# Substitutions in a minibinder against a DUF559 domain-containing protein

Target, a DUF559 domain-containing protein from the Microgenomates group: MGTYTFTEQARALYEALVRKGLMASPEHNDGHKRVDIAIIPAKIYIEIDGLQHFTDPKQIEADFSRDHHSDVGHFDTIRIPNIIIKNHLDEVVNAIAEVVAKRIQK

Starting binder, 78 residues: SSFSEVILYLLDLIRKGAYPQFKKGKDDFDKAEKDLKEYVKEEYSDFSKKELDKLLKFVESYVDFLKDYYEKEFKKNQ

Predicted starting complex, target first:
């Protein structure tokens, strides 16, 4: 289980996505990293960022490198601050559901 | 663009702006919020009043998150 802990906001988003009928996978390991939520059929990763995520310059550089690697693998990463999940959950869930639907219909 | 596409676009736009702010230090987040809100009002003026209000509140929440991060980083480095 390593050093990574599933947060309350990540759980709330995951549960809402599942309720919408999306094939979400929590705490997904892609062989290089663990992401908070993956929607594999749509090739989407979702990361929920807390304040600590922005307090370490080395972490910011690591996120940039991981985003580039995911782009090379054709996965898109959506990064969402935890306060956005807390205050705007419905808007985020609906937006993700629409993007997933467009990608799967291709 | 649909409302949902705009939400995802704003997530990406604001995130990519945060790194230059960190490198510059004390940029005026209140001005950045004001400029983003004016952009949203002008660019998406054909959205409903409810949708536009949601976009403006979304911008407020995200910029407030970044301001809180900057304040905590600045205080910790004192």
């Amino acid at each position: 289980m390593g050093t990574y802990t599933f947060t309350e906001q990540a759980r709330a988003l995951y549960e809402a996505l599942v309720r919408k009928g999306l094939m979400a996978s929590p705490e997904h390991n892609d062989g290089h990293k663990r992401v908070d939520i993956a929607i594999i059929p749509a090739k989407i990763y979702i990361e929920i960022d807390g304040l600590q995520h922005f307090t370490d310059p080395k972490q910011i550089e690591a996120d940039f490198s991981r985003d580039h690697h995911s782009d090379v693998g054709h996965f898109d990463t959506i990064r969402i601050p935890n306060i956005i999940i807390k205050n705007h959950l419905d808007e985020v869930v609906n937006a993700i559901a629409e993007v997933v639907a467009k990608r799967i219909q291709k | 663009s649909s409302f949902s596409e705009v939400i995802l676009y704003l997530l990406d736009l604001i995130r990519k702006g945060a790194y230059p702010q960190f490198k510059k230090g004390k940029d005026d987040f209140d001005k950045a919020e004001k400029d983003l809100k004016e952009y949203v009002k002008e660019e998406y003026s054909d959205f409903s009043k409810k949708e536009l209000d949601k976009l403006l509140k979304f911008v407020e929440s995200y910029v407030d998150f970044l301001k809180d991060y900057y304040e905590k980083e600045f205080k910790k480095n004192q």

Binder helix 1 lay along target I78, I80 and the helix carrying E91, A95, E98 and K102. Binder helix 3 ran from target H88 and I84, over P81, to the target loop around L51 and F54. All structures and binding outcomes described here were computed, not measured. Each round altered the working design, the best binder up to that point.

## Round 1: F3N+K57T+Y69F

The F3N+K57T+Y69F variant was predicted to bind far less well. Binder F3 had rested on target E91, K57 had grazed target H88, and Y69 had hydrogen-bonded to the backbone of target F54. The substitutions removed a ring, a positive charge and a hydroxyl, respectively. No reliable binding mode emerged to distinguish their effects.

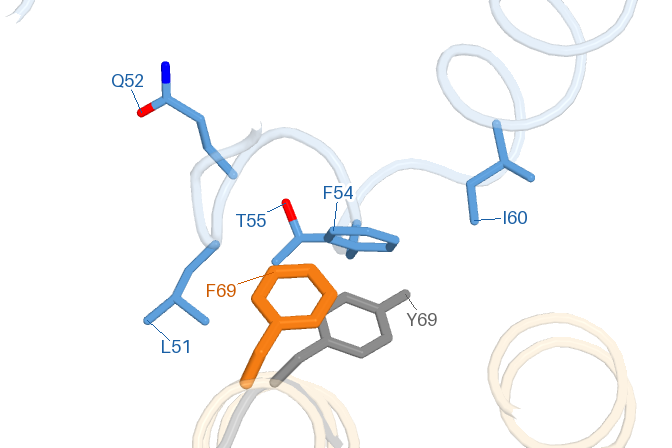
Y69F overlaid on the earlier pose near target F54 and T55, with the old side chain gray, the new one orange and target residues blue. These views use one predicted model apiece and draw its polar contacts as dashes; the text goes by what most predictions agree on, which may be fewer bonds.

## Round 2: S4F+F65H+E73A

With S4F+F65H+E73A, the target was expected to be held much more weakly, in an uncertain orientation. Binder S4 had sat against target A95 and E98, where phenylalanine might not fit. Histidine made binder position 65 more polar beside target L51, F54, P81 and I83. Binder E73 had only brushed target T55.

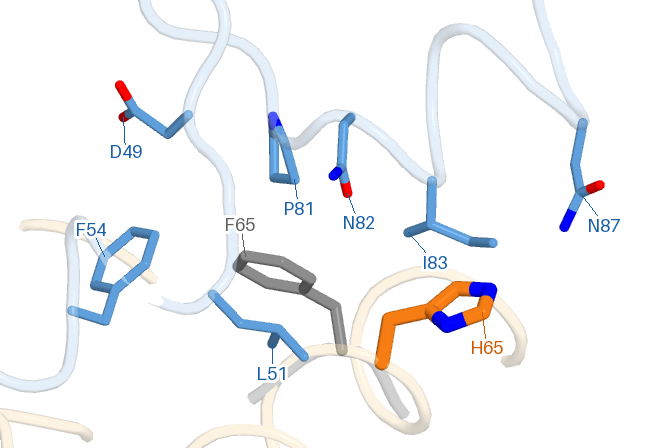
F65H overlaid on the earlier pose near target L51, F54, P81 and I83.

## Round 3: F3Y+F65V

Grafting F3Y+F65V onto the working design greatly loosened its predicted grip and left its placement unresolved. Tyrosine added a hydroxyl to the ring that had met target E91. Valine was probably too short to span the target surface from L51 to I83, although it was not tested alone.

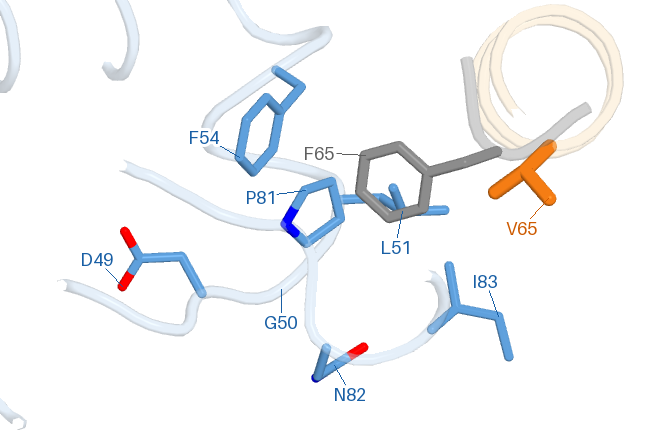
F65V with target L51, F54, P81 and I83.

## Round 4: K54A+Y69E+K72Q

The K54A+Y69E+K72Q variant was computed to bind far less well, with no dependable pose. Binder K54 had lain against target E91, Y69 against target F54 and T55, and K72 at the edge of target L51. Every substitution made the binder more negative, possibly a disadvantage near acidic target residues.

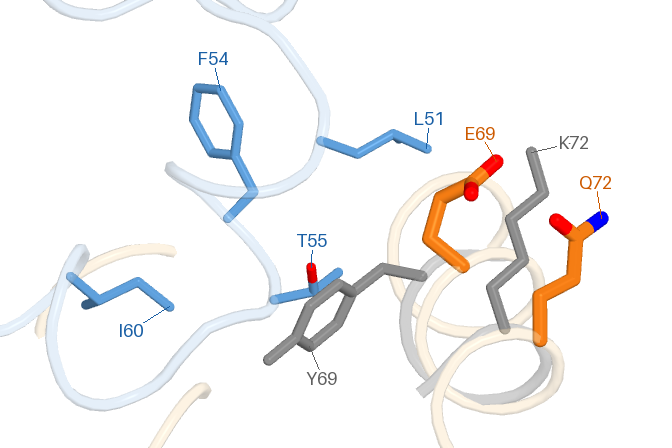
Y69E and K72Q with target L51, F54 and T55.

## Round 5: S2R+E5Q

Adopting S2R+E5Q was expected to weaken the hold on the target, and the modelled complex was uncertain. Neutral glutamine could not retain the salt bridge from binder E5 to target K102. Arginine added bulk and positive charge where binder S2 had skimmed target E98. Either might have contributed.

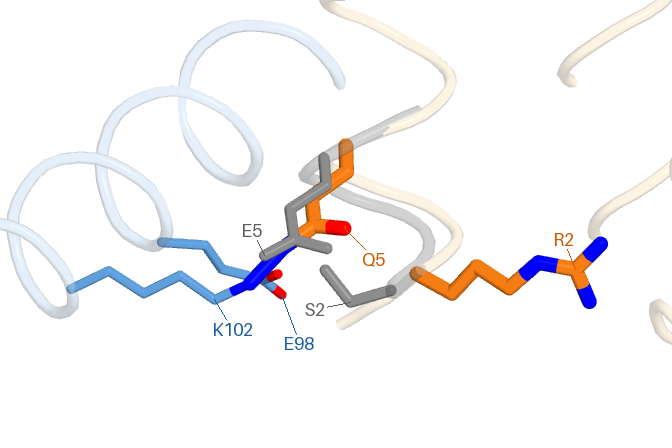
E5Q and S2R with target E98 and K102.

## Round 6: F3Y+E5D+Y69I

Adding F3Y+E5D+Y69I loosened the predicted grip and gave no trustworthy pose. Aspartate kept the charge facing target K102 but shortened its reach, while isoleucine replaced the ring against target F54 and T55. F3Y, beside target E91, again appeared in a weaker variant without being isolated.

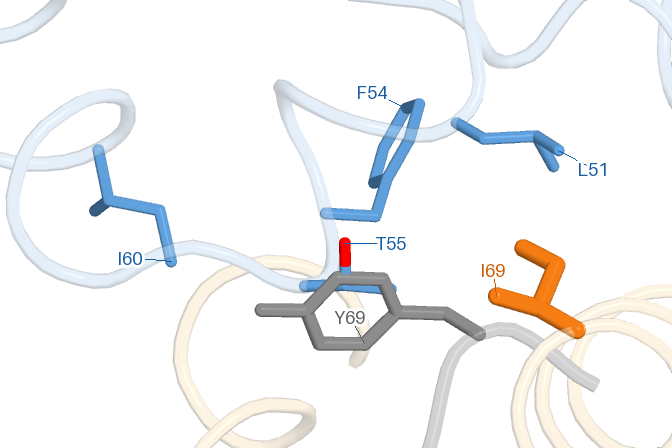
Y69I with target L51, F54 and T55.

## Round 7: I7T+Y19H

The I7T+Y19H variant was predicted to be a much poorer binder. Binder I7 had contacted target A95, and Y19 had contacted target I60. Both replacements reduced nonpolar surface on helix 1, a plausible cost that the unresolved complex could not confirm.

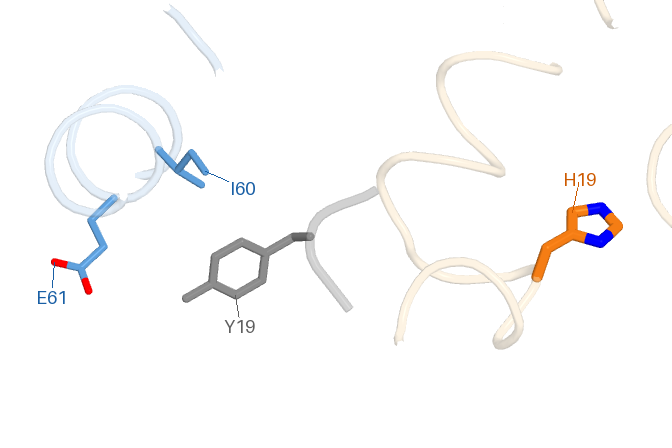
Y19H overlaid on the earlier pose near target I60 and E61.

## Round 8: S61D+Y69K

With S61D+Y69K, the target was expected to be held more tightly, and this became the working design. Binder S61 had hydrogen-bonded to target H88; aspartate, a charged acceptor, engaged both N87 and H88. Binder K69 still lay against target F54 but gave up the tyrosine's backbone hydrogen bond, which was evidently dispensable here.

Elsewhere, binder K54 formed a salt bridge with target E91, and K57 settled against target H88. Binder F65 exchanged target F54 for D49, while Y19 left target I60. The gain could not be assigned to either substitution alone.

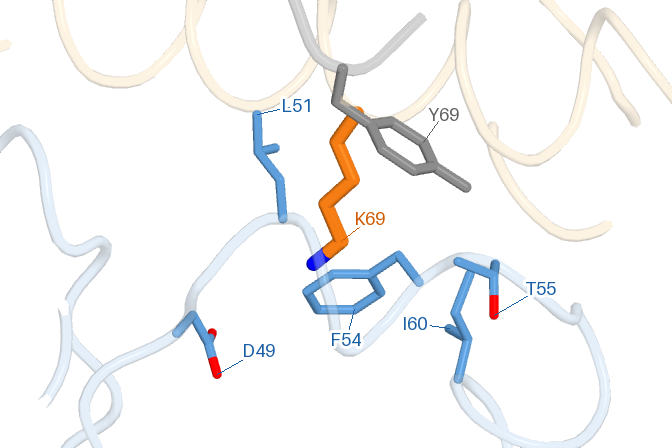
Y69K with target D49, L51, F54 and T55.

## Round 9: K16R+K23R+D68E

Introducing K16R+K23R+D68E improved the predicted grip, and all three were carried forward. The longer binder E68 rested on target L51, which aspartate had hardly reached. Binder R16 came just within reach of target H68, whereas R23 lost the lysine's salt bridge to target E61. Binder F22 and Y62 gained contact with target I60 and I84, respectively, so closer packing may have outweighed that loss.

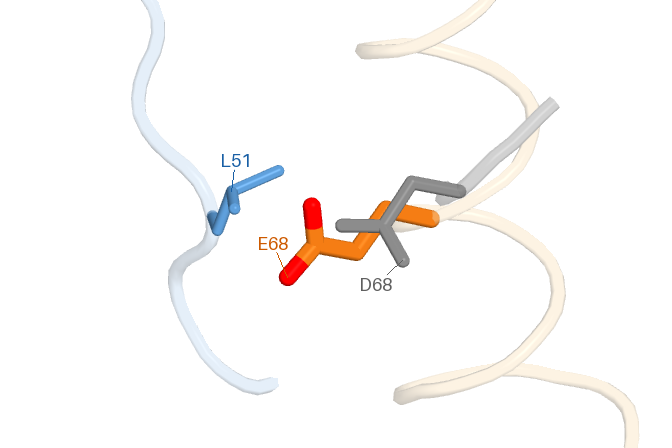
D68E with target L51.

## Round 10: I7V+K57S+F58L

The I7V+K57S+F58L variant was computed to bind about equally well and was not retained. Binder V7 kept target A95 but lost E91. Binder S57 largely withdrew from target H88, as did L58 from I84 and H88, and Y19 lost a hydrogen bond to target E61. New contact between binder L11 and target I84 perhaps compensated for the smaller side chains.

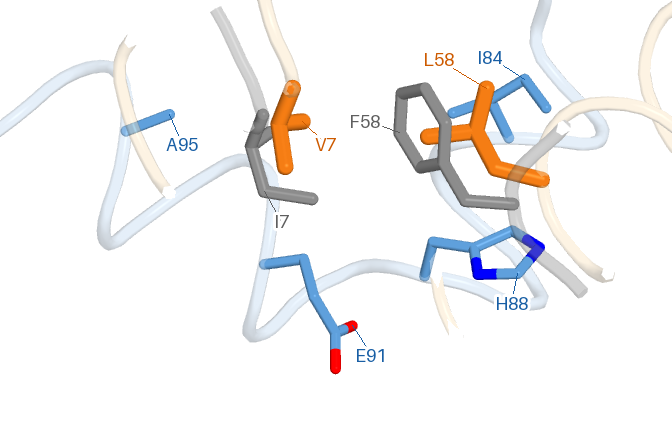
I7V and F58L with target I84, H88, E91 and A95.

## Round 11: S4T+L8A+L11F

Under S4T+L8A+L11F, the modelled hold on the target was far weaker. Binder T4 shifted from target A95 to N94 while keeping E98, A8 no longer reached target V99, and F11 spread from target I80 onto I78.

Binder R15 traded target F64 for I78, and Y62 gained a hydrogen bond to the backbone of target R79. However, the links from binder S2 to target E98 and from E5 to target K102 disappeared. Redistributing bulk along helix 1 may have unseated its N-terminal end.

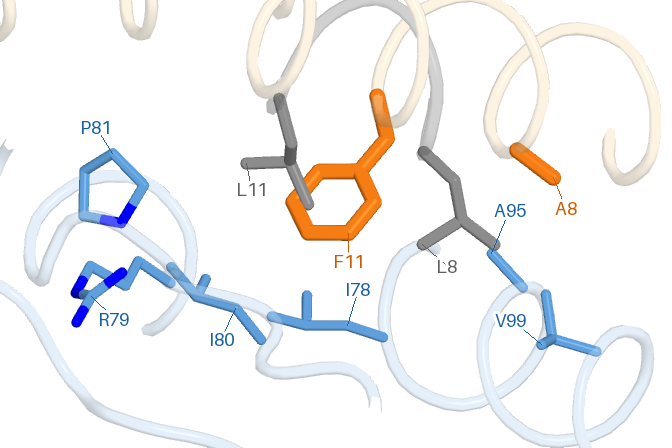
L11F and L8A with target I78, I80, A95 and V99.

## Round 12: S2T+S4G

Grafting on S2T+S4G strengthened the predicted grip, yielding a new working design. Binder T2 kept the hydrogen bond to target E98 and, with its extra methyl group, also rested against that residue. G4 made little contact with target A95 and E98, yet binder L8 now reached target I78. Removing the side chain at position 4 may have let helix 1 sit closer, though T2 could also explain the gain. Binder Y19 lost its hydrogen bond to target E61.

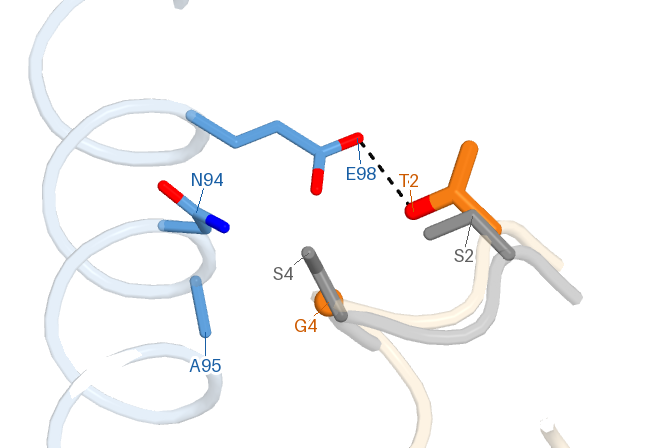
S4G and S2T with target N94, A95 and E98.

## Round 13: Y19R+K57S+L66N

The Y19R+K57S+L66N variant was predicted to bind far less well and could not be placed reliably. Binder Y19 had covered target E61, F64 and S65, L66 had met target F64, and K57 had met target H88. Since K57S was tolerated in round 10, polar replacements around target F64 seemed the likelier cause.

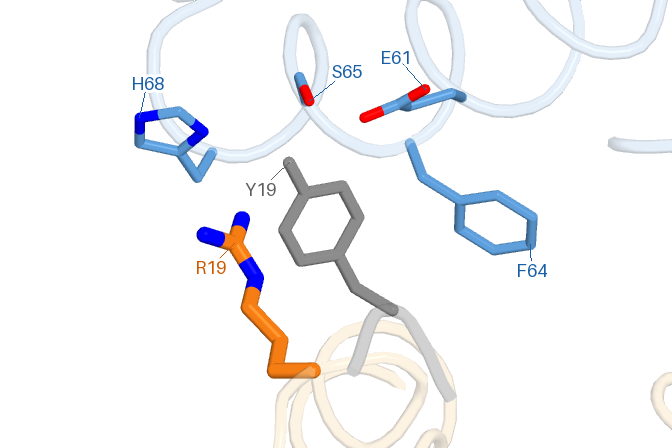
Y19R overlaid on the earlier pose near target E61, F64 and S65.

## Round 14: K54G+F65I

With K54G+F65I, the expected hold was much weaker and the orientation uncertain. Glycine removed the salt bridge to target E91 and could have destabilized binder helix 3. Isoleucine remained hydrophobic but lacked the flat ring that had covered target D49, G50, L51, P81 and I83.

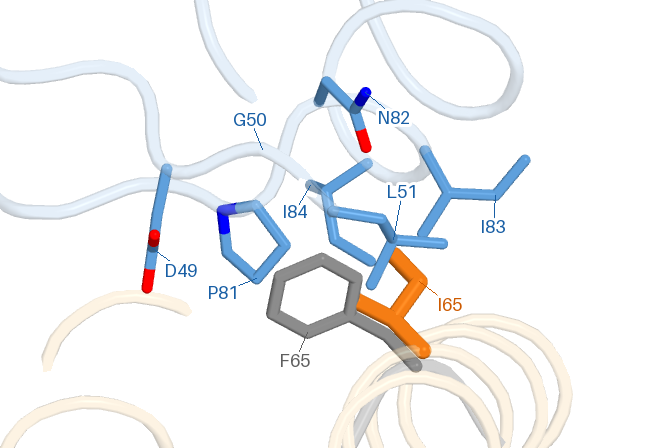
F65I overlaid on the earlier pose near target D49, L51, P81 and I83.

## Round 15: E5S+D27E

Introducing E5S+D27E left the predicted grip essentially unchanged, so the working design stood. Binder S5 lost the salt bridge to target K102 but also removed a negative charge near target E98, and these effects may have cancelled. Neither residue at binder loop position 27 made lasting target contact.

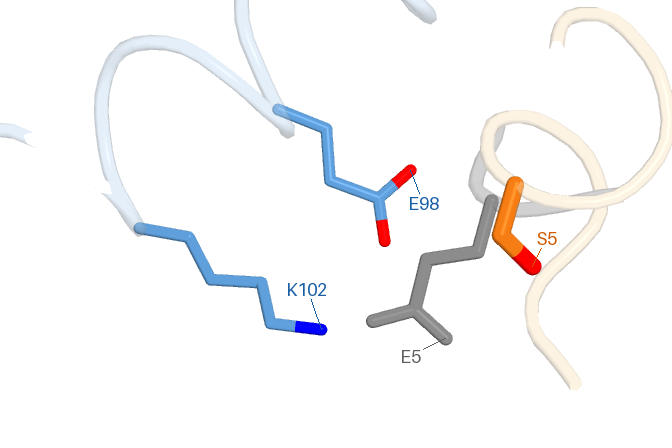
E5S with target E98 and K102.

## Round 16: F3W+Y62M

The F3W+Y62M variant was computed to bind far more poorly, without a settled pose. Tryptophan enlarged the ring beside target E91, while methionine removed the ring against target P81. Aromatic rings often pack well on proline, which may account for part of the loss.

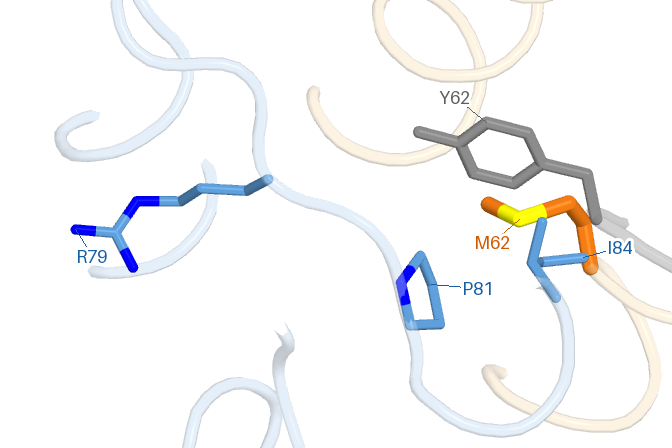
Y62M with target R79, P81 and I84.

## Round 17: L11D+F65Y

With L11D+F65Y, the target was expected to be held far more weakly, and no convincing complex emerged. Aspartate placed a charge where binder L11 had met hydrophobic target I80, probably at a substantial desolvation cost. Tyrosine added a hydroxyl to the ring lying between target L51 and I83.

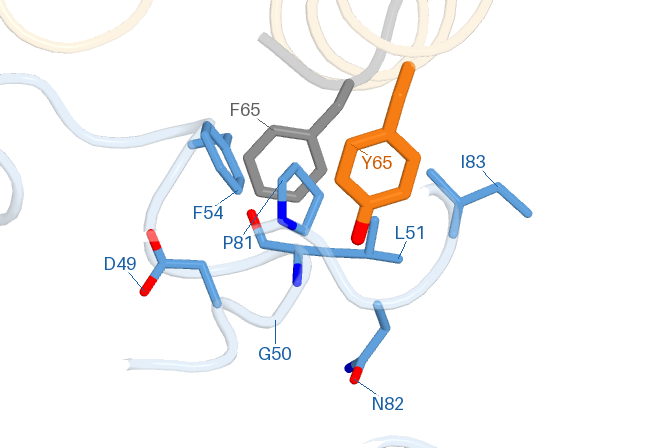
F65Y with target D49, L51, P81 and I83.

## Round 18: F58L+F65Y

Grafting on F58L+F65Y left the predicted grip about the same, and the pair was not kept. The binder shifted: Y65 retained target P81 and I83 but left D49, G50 and L51, and L58 only grazed target I84 and H88. Binder L11 and L66 gained target I84 and F54, while F3 and R15 lost packing against target E91 and F64. This tolerance of tyrosine pointed to L11D as the likelier liability in round 17.

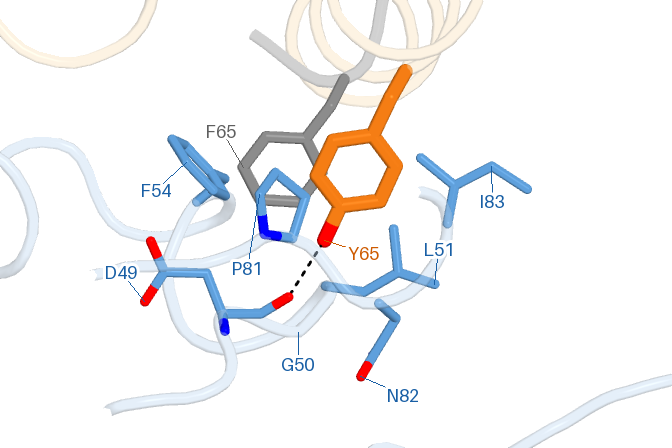
F65Y with target G50, L51, F54, P81 and I83.

## Final design and what the target favors

The best design came from round 12 and carried S2T+S4G+K16R+K23R+S61D+D68E+Y69K. It was predicted to bind far better than the starting binder, with a confidently modelled interface.

Final binder: STFGEVILYLLDLIRRGAYPQFRKGKDDFDKAEKDLKEYVKEEYSDFSKKELDKLLKFVEDYVDFLKEKYEKEFKKNQ

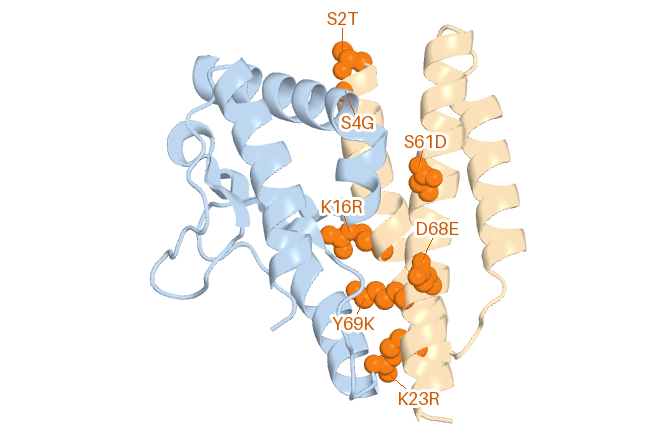
The final complex, with the target pale blue, the binder pale orange and side chains that differ from the start as orange spheres.

The predictions favored a hydrophobic center: binder I7, L8 and L11 against target A95, V99, I78 and I80, and aromatic rings at binder 62 and 65 over target P81. Binder Y19, F22 and L66 covered target F64. Some trimming at binder 7, 57 and 58 was tolerated.

Around this center, the models favored threonine at binder 2 for target E98, glycine at 4, aspartate at 61 for target N87 and H88, and glutamate at 68 against target L51. In the final model, binder R15, K54 and K69 formed salt bridges with target D67, E91 and D49, respectively.

The predictions argued against bulk at binder 4, charge at 11, replacing F3, Y19 or K54, and losing the six-membered ring at 62 or 65. Because substitutions were always tested in combination, these preferences remain inferences.